User: The target is a CheW-like domain-containing protein from Spirochaetota: MAEAISGRYLTFVLADELFAVPVGRVEVVLEMQRVTRVPNALPFIRGVTNHRGSVIPVVDPLLRLEGVPVDLEADPAIIVLQLDFSGEALSIGMLADGVREVMDLEQSMIEAPPRLGGRMDSRFIQGIGKTPGGFVVILDLDAAFAATSDGVAS

The starting design is an 87-residue minibinder: SELEDRMRRLYEKFERGELSEEDVENLSNEEAFSFLRFMESRDFDPAAFFPDGSSKSFSDFSYGDPYYYYAREQLLRFVRILFLFFR

Co-folded model of the target and the binder:
Amino acid sequence: MAEAISGRYLTFVLADELFAVPVGRVEVVLEMQRVTRVPNALPFIRGVTNHRGSVIPVVDPLLRLEGVPVDLEADPAIIVLQLDFSGEALSIGMLADGVREVMDLEQSMIEAPPRLGGRMDSRFIQGIGKTPGGFVVILDLDAAFAATSDGVAS
Amino acid sequence: SELEDRMRRLYEKFERGELSEEDVENLSNEEAFSFLRFMESRDFDPAAFFPDGSSKSFSDFSYGDPYYYYAREQLLRFVRILFLFFR
């Protein structure tokens, strides 16, 4: 399992907890817009939306990590991310309760994800950042959302 | 009619998660647009197929509208997303 590395991270909130993803994976942050439901999608797929004239999937990281859906009526943000699906870049929209600041995380601030069972699915956590303001959970975007024919995400 | 029956069969595949890229590649742009309209008639929300998630409807387009000529490509993108996330 690849651990998180030092660098610049976009921070955001899910269920009053602070999360982070590498800023280099972020294309843009959108205000909430209409999400079209799709039958037979994986549970963490809330649907699809339009970004720059193209259809993109909308994924729910809170649902993926903790089994609790993001509240769409609370006008969450949509963080547009680049993922790699077998060598092909794909844009997805990830829901967040709110977006916070970009911060630099040094390697000394980053610890391995906890091994304890809990409400969070640690398969999708790349590391924990210790900052003066508290902890930040670093998501493993590819583990959480990059489904392949090899069938990793469930 | 024959077109309506074909659209119904494609929609049933879509509902079952069985609609494939091949199914869409075999459609003309006119047929792809007809399918998108059929989906809307079955209460599918069309917002994802319009820029910026607009509140438009496929009934707002007329003969010669530029979007009419891109319907197949948009439907192909949609099906590729479903394939990646339904397996």
């Amino acid at each position: 399992m690849a651990e998180a590395i030092s660098g610049r991270y976009l921070t955001f909130v899910l269920a009053d907890e602070l999360f982070a993803v590498p800023v280099g994976r972020v294309e843009v942050v959108l205000e909430m817009q209409r999400v079209t439901r799709v039958p037979n999608a994986l549970p963490f797929i809330r649907g699809v939306t339009n970004h720059r004239g193209s259809v993109i999937p909308v994924v729910d990281p809170l649902l993926r990590l903790e089994g609790v859906p993001v509240d769409l009526e609370a006008d969450p943000a949509i963080i547009v991310l680049q993922l790699d699906f077998s060598g092909e870049a794909l844009s997805i929209g990830m829901l967040a309760d709110g977006v916070r600041e970009v911060m630099d995380l040094e390697q000394s601030m980053i610890e391995a994800p906890p091994r304890l069972g809990g409400r969070m699915d640690s398969r999708f956590i790349q590391g924990i950042g210790k900052t003066p303001g508290g902890f930040v959970v670093i998501l493993d975007l590819d583990a959480a959302f990059a489904a392949t024919s090899d069938g990793v995400a469930s | 009619s024959e077109l309506e029956d074909r659209m119904r069969r494609l929609y049933e595949k879509f509902e079952r998660g069985e609609l494939s890229e091949e199914d869409v590649e075999n459609l003309s742009n006119e047929e792809a647009f007809s399918f998108l309209r059929f989906m809307e008639s079955r209460d599918f929300d069309p917002a994802a197929f319009f820029p910026d998630g607009s509140s438009k409807s496929f009934s707002d387009f007329s003969y010669g509208d530029p979007y009419y000529y891109y319907a197949r490509e948009q439907l192909l993108r949609f099906v590729r997303i479903l394939f990646l996330f339904f397996r």

Where do they meet?

Model: Binder helix 4 covers a hydrophobic patch that includes target V38, V48, V55, P57 and F85. A binder loop follows target R34, T36 and N50, while helix 1 reaches target P39. All structures and outcomes here are computed predictions about the interface, not measurements.

User: What does S34E+S59E do to the binder?

Model: Neither S34 in helix 3 nor S59 in a loop has a lasting target contact. Predicted affinity is essentially unchanged, so the start remains the running best. The glutamates also find no steady partner, which probably explains the result.

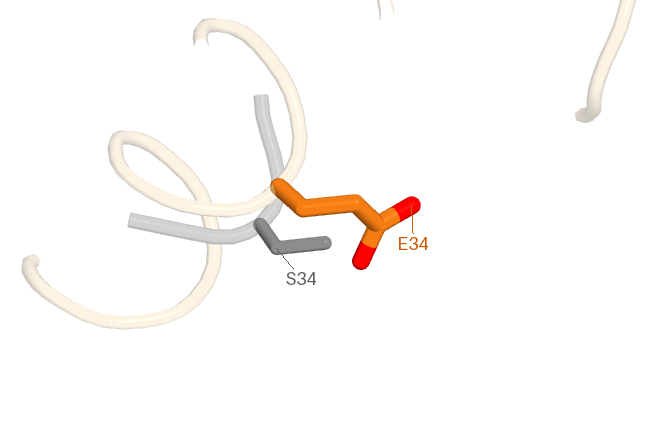
S34E is shown with no target residue near enough to draw; close-ups color old side chains gray, new ones orange and target residues blue. Here and below, any dashes link polar atoms that lie close in one sampled model; the text goes by what most predictions agree on, which may be fewer bonds.

User: What about A47S+F86W?

Model: Both are loop positions: A47 touches target R34, and F86 touches target V38, N40 and A41. Predicted affinity increases, making this variant the running best. S47 adds a hydrogen bond to target T36, and W86 bonds to the backbone of target P39 while resting on target A41. Either new bond could help, but the mutations are not tested separately.

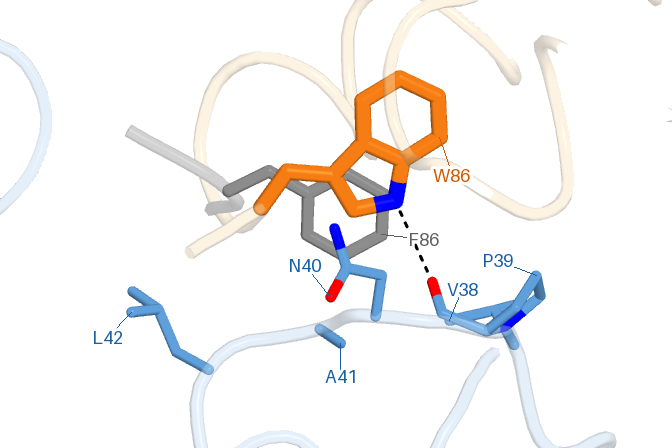
F86W is shown with target V38, P39, N40, A41 and L42.

User: And F78I+R87M on that design?

Model: F78 in helix 4 lies against target V38, V48 and V55, while terminal R87 pairs backbone to backbone with target N40. The pair decreases predicted affinity and is dropped. I78 only grazes the valine patch, and M87 loses the backbone bond. Isoleucine may be too small to replace the ring, though either mutation could be responsible.

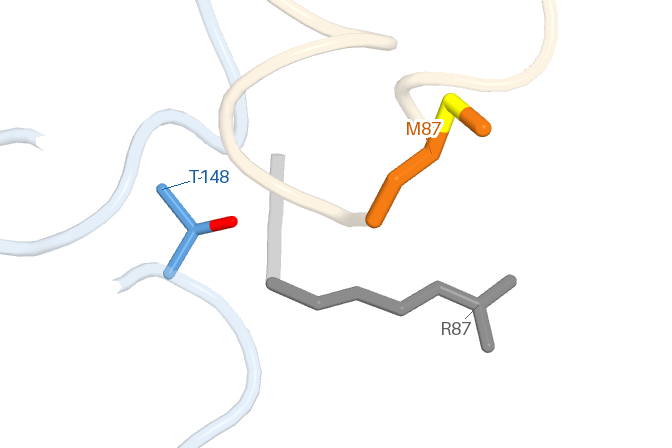
R87M is shown near target T148, with the old binder overlaid on the new pose.

User: How does D45F+A48F+Y69F fare?

Model: In the loop, D45 forms a salt bridge with target R34 and a backbone hydrogen bond to target T36, while A48 fits against target V48 and T49. Y69 in helix 4 has no steady contact. Predicted affinity decreases. F45 touches target T36 but makes neither bond, F48 meets target V48, N50 and V55, and F69 stays unengaged. The added bulk apparently cannot repay the lost polar contacts.

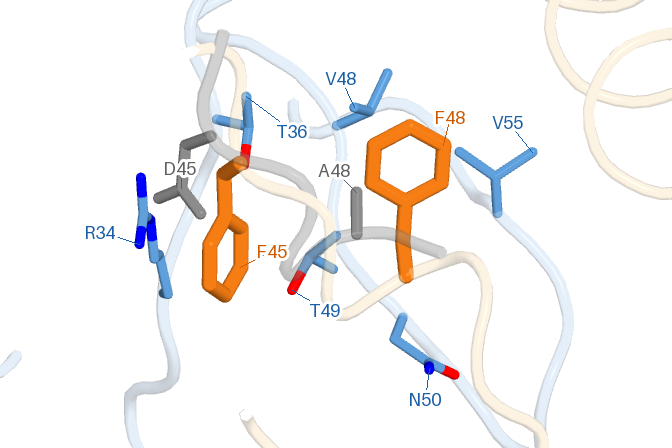
A48F and D45F are shown with target R34, T36, V48, T49, N50 and V55.

User: What happens with F14V+S47Y+F50N?

Model: F14 in helix 1 rests on target P39. In the loop, S47 contacts target R34 and T36, and the F50 backbone bonds to target N50. Together the mutations decrease predicted affinity. V14 hardly reaches the proline, and Y47 trades its bond to target T36 for contacts with target N50. Binder position 50 keeps its backbone bond, so the other two changes seem likelier causes.

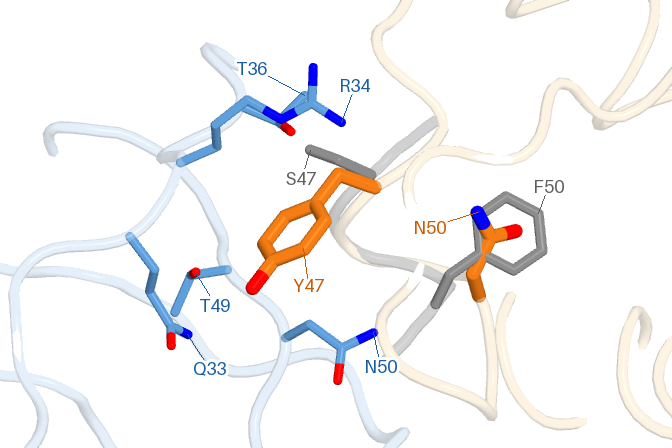
S47Y and F50N are shown with target Q33, R34, T36, T49 and N50.

User: And D45A+L82V?

Model: D45 holds the salt bridge to target R34, and L82 in helix 4 touches target V38. Predicted affinity decreases sharply. The binder cannot be placed reliably, so its new contacts are unknown. Removing a charge and shortening a hydrophobic side chain may loosen both loop and helix.

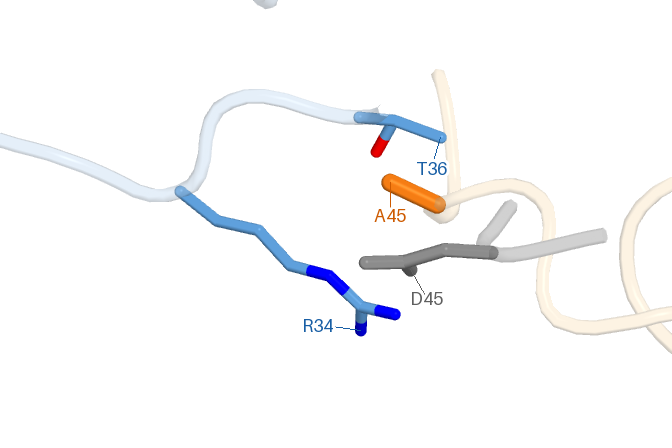
D45A is shown with target R34 and T36.

User: What about F49S+R87L?

Model: Loop residue F49 covers target V55, and R87 has its backbone bond to target N40. There is a large decrease in predicted affinity, with no dependable model of the complex. Serine would give up the ring's hydrophobic surface, but its effect cannot be separated from that of R87L.

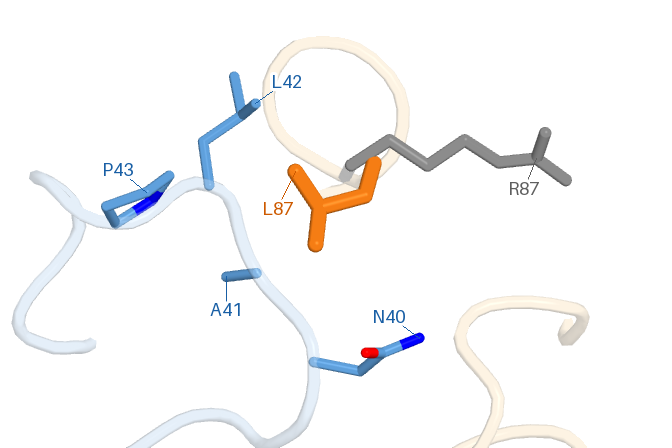
R87L is shown with target N40, A41, L42 and P43.

User: How about F14L+A48K?

Model: F14 touches target P39, while A48 sits against target V48 and T49 and bonds through its backbone to target N50. Predicted affinity decreases steeply, and the binding arrangement becomes uncertain. A long, charged lysine plausibly fits badly where alanine lets the loop approach, although F14L may contribute.

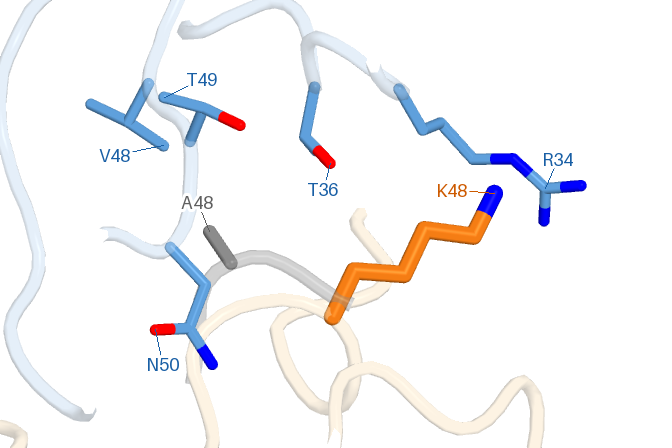
A48K is shown with target R34, T36, V48, T49 and N50.

User: What does D45H+L84K+F85L do?

Model: D45 pairs with target R34. In helix 4, L84 touches target F85, and the binder's own F85 nestles among target F44, I45, P57, F85 and L90. This variant greatly decreases predicted affinity. H45 loses the salt bridge, K84 swaps its packing for a salt bridge with target E88, and L85 retains only target I45 and P57. The new charge pair seems a poor exchange for those losses.

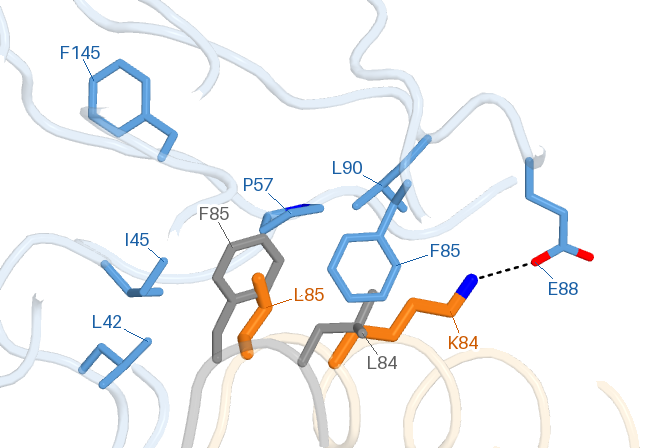
F85L and L84K are shown with target L42, I45, P57, F85, E88, L90 and F145.

User: And D5E+F38Y+L82M?

Model: D5 in helix 1 and F38 in helix 3 have no lasting contacts, while L82 touches target V38. Predicted affinity increases, and all three mutations join the running best. E5 and Y38 remain unengaged, and M82 keeps the same partner. Elsewhere, binder Q74 bonds to the backbone of target G53, and binder W86 and R87 settle against target N40. Flexible methionine may let the helix seat better, but no variant isolates it.

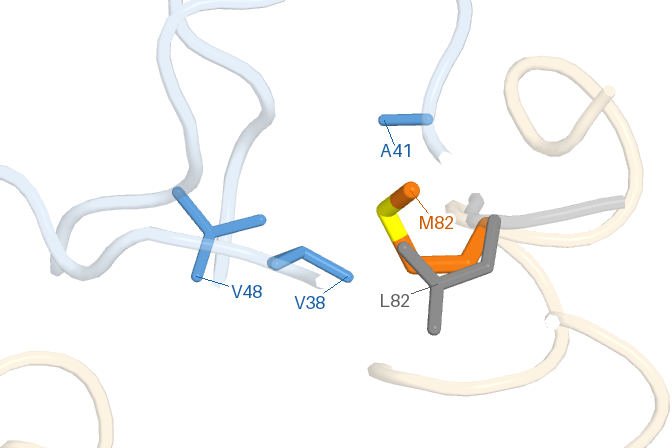
L82M is shown with target V38, A41 and V48.

User: What about F44N+Y63E?

Model: Both lie in loops: binder F44 leans on target T36, and Y63 has no steady partner. With an increase in predicted affinity, this becomes the running best. N44 lies against target R37 and hydrogen-bonds to its backbone, while E63 makes no lasting contact. The backbones of binder D43 and A48 gain bonds to target R37 and T36, respectively, suggesting that a smaller, polar residue helps the loop align.

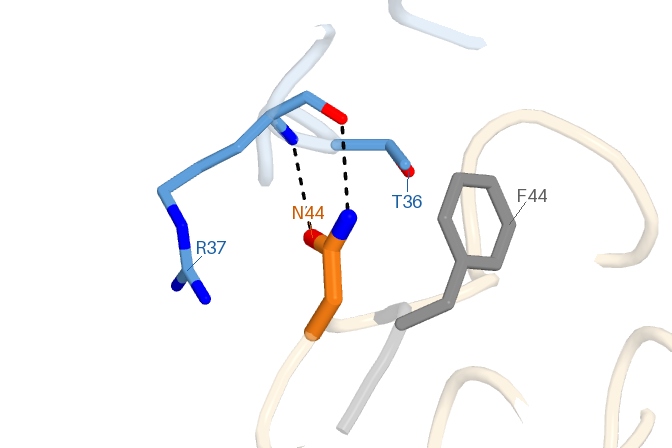
F44N is shown with target T36 and R37.

User: How does N44F+L84R compare?

Model: N44 bonds to the backbone of target R37, and L84 touches target F85. Predicted affinity decreases. Binder F44 returns to target T36, and the loop's bonds to target R37 disappear. R84 keeps its packing and adds a salt bridge to target E88, which apparently does not compensate.

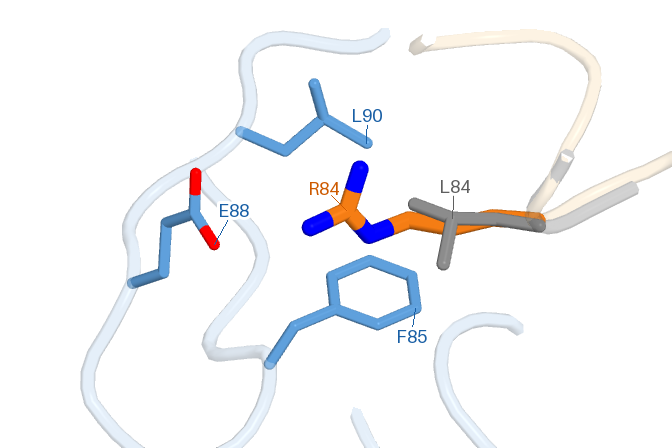
L84R is shown with target F85, E88 and L90.

User: And N44F+K56F+L84R?

Model: N44 and L84 again start against target R37 and F85, while loop residue K56 has no steady contact. Relative to the running best, predicted affinity decreases. F56 finds no partner, and R84 again pairs with target E88. The loop loses its bonds to target R37, a plausible cause in both variants.

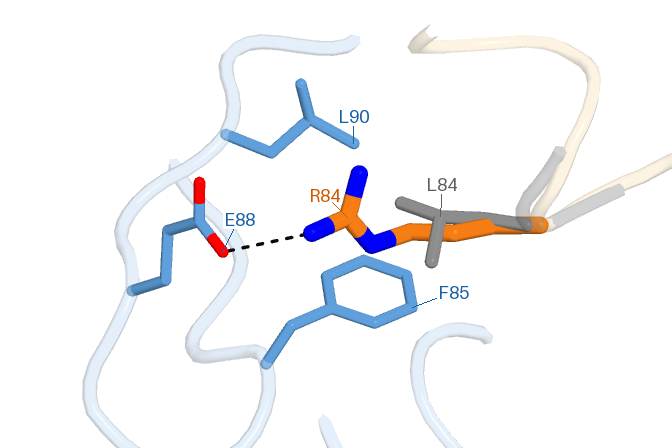
L84R is shown in this variant beside target F85, E88 and L90.

User: What about R6K+L84R?

Model: R6 in helix 1 has no lasting contact, and L84 rests on target F85. Predicted affinity decreases even with N44 retained. K6 stays unengaged, while R84 leaves target F85 for target E88. This suggests that leucine suits position 84 better than a positive charge, although R6K could play a part.

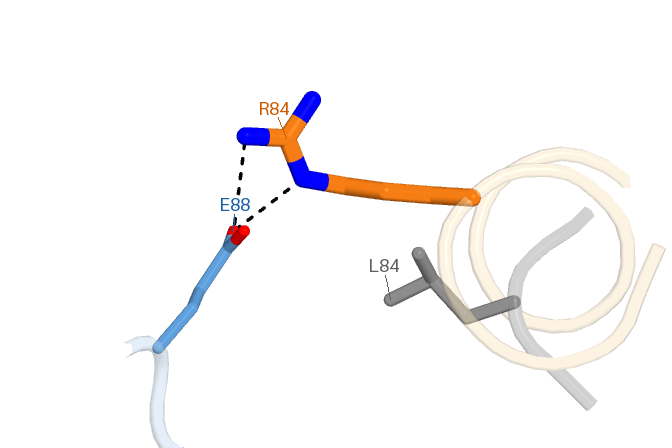
L84R is shown near target E88, with the old binder overlaid on the new pose.

User: What happens with A48E+P51Y?

Model: A48 fits against target V48 and T49, with backbone bonds to target T36 and N50. Nearby in the loop, P51 touches target N50 and bonds through its backbone to target R34. Predicted affinity decreases sharply. E48 gains a salt bridge to target R34 but loses the alanine's contacts, and Y51 only brushes target N50 and G53. The larger side chains probably displace the loop.

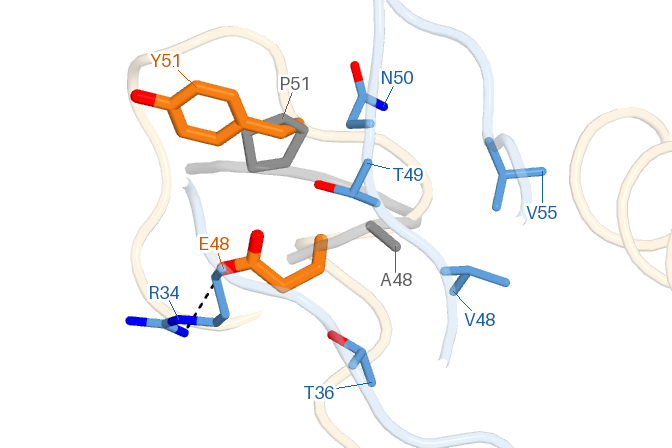
A48E and P51Y are shown with target R34, T36, V48, T49, N50 and V55.

User: Which design is best overall?

Model: The one carrying D5E+F38Y+F44N+A47S+Y63E+L82M+F86W, which shows a large increase in predicted affinity over the start and has a confidently modelled interface.

Its sequence is: SELEERMRRLYEKFERGELSEEDVENLSNEEAFSFLRYMESRDNDPSAFFPDGSSKSFSDFSEGDPYYYYAREQLLRFVRIMFLFWR

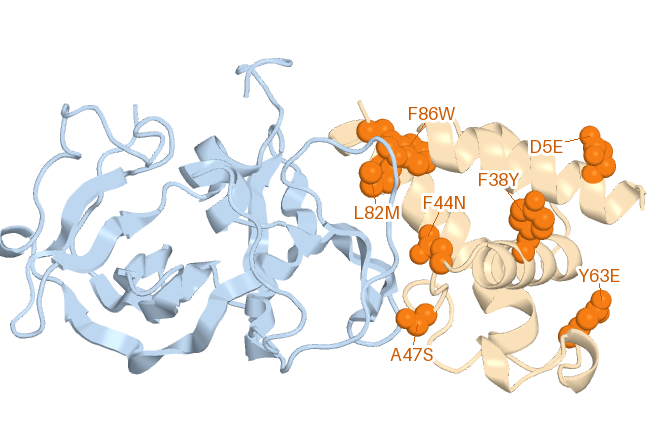
The final complex is shown with the target pale blue, the binder pale orange and the mutated side chains as orange spheres.

User: What does this target want from a binder?

Model: The predictions favor a hydrophobic helix face beside a close-fitting, hydrogen-bonded loop, though every preference is inferred from combined mutations. On the helix, they favor aromatic F78 over the target's valines, aromatic F85 in the patch around target I45 and P57, methionine at 82 and leucine at 84. Binder F14, W86 and R87 hold the target loop around P39 and N40.

In the binder loop, they favor polar N44 at the backbone of target R37, acidic D45 opposite target R34, small side chains at 47 and 48, and keeping F49 and P51. They disfavor bulk or charge at 48, losing the acid at 45, shrinking the aromatics at 14, 49, 78 or 85, and placing a positive charge at 84, even when it gains a salt bridge.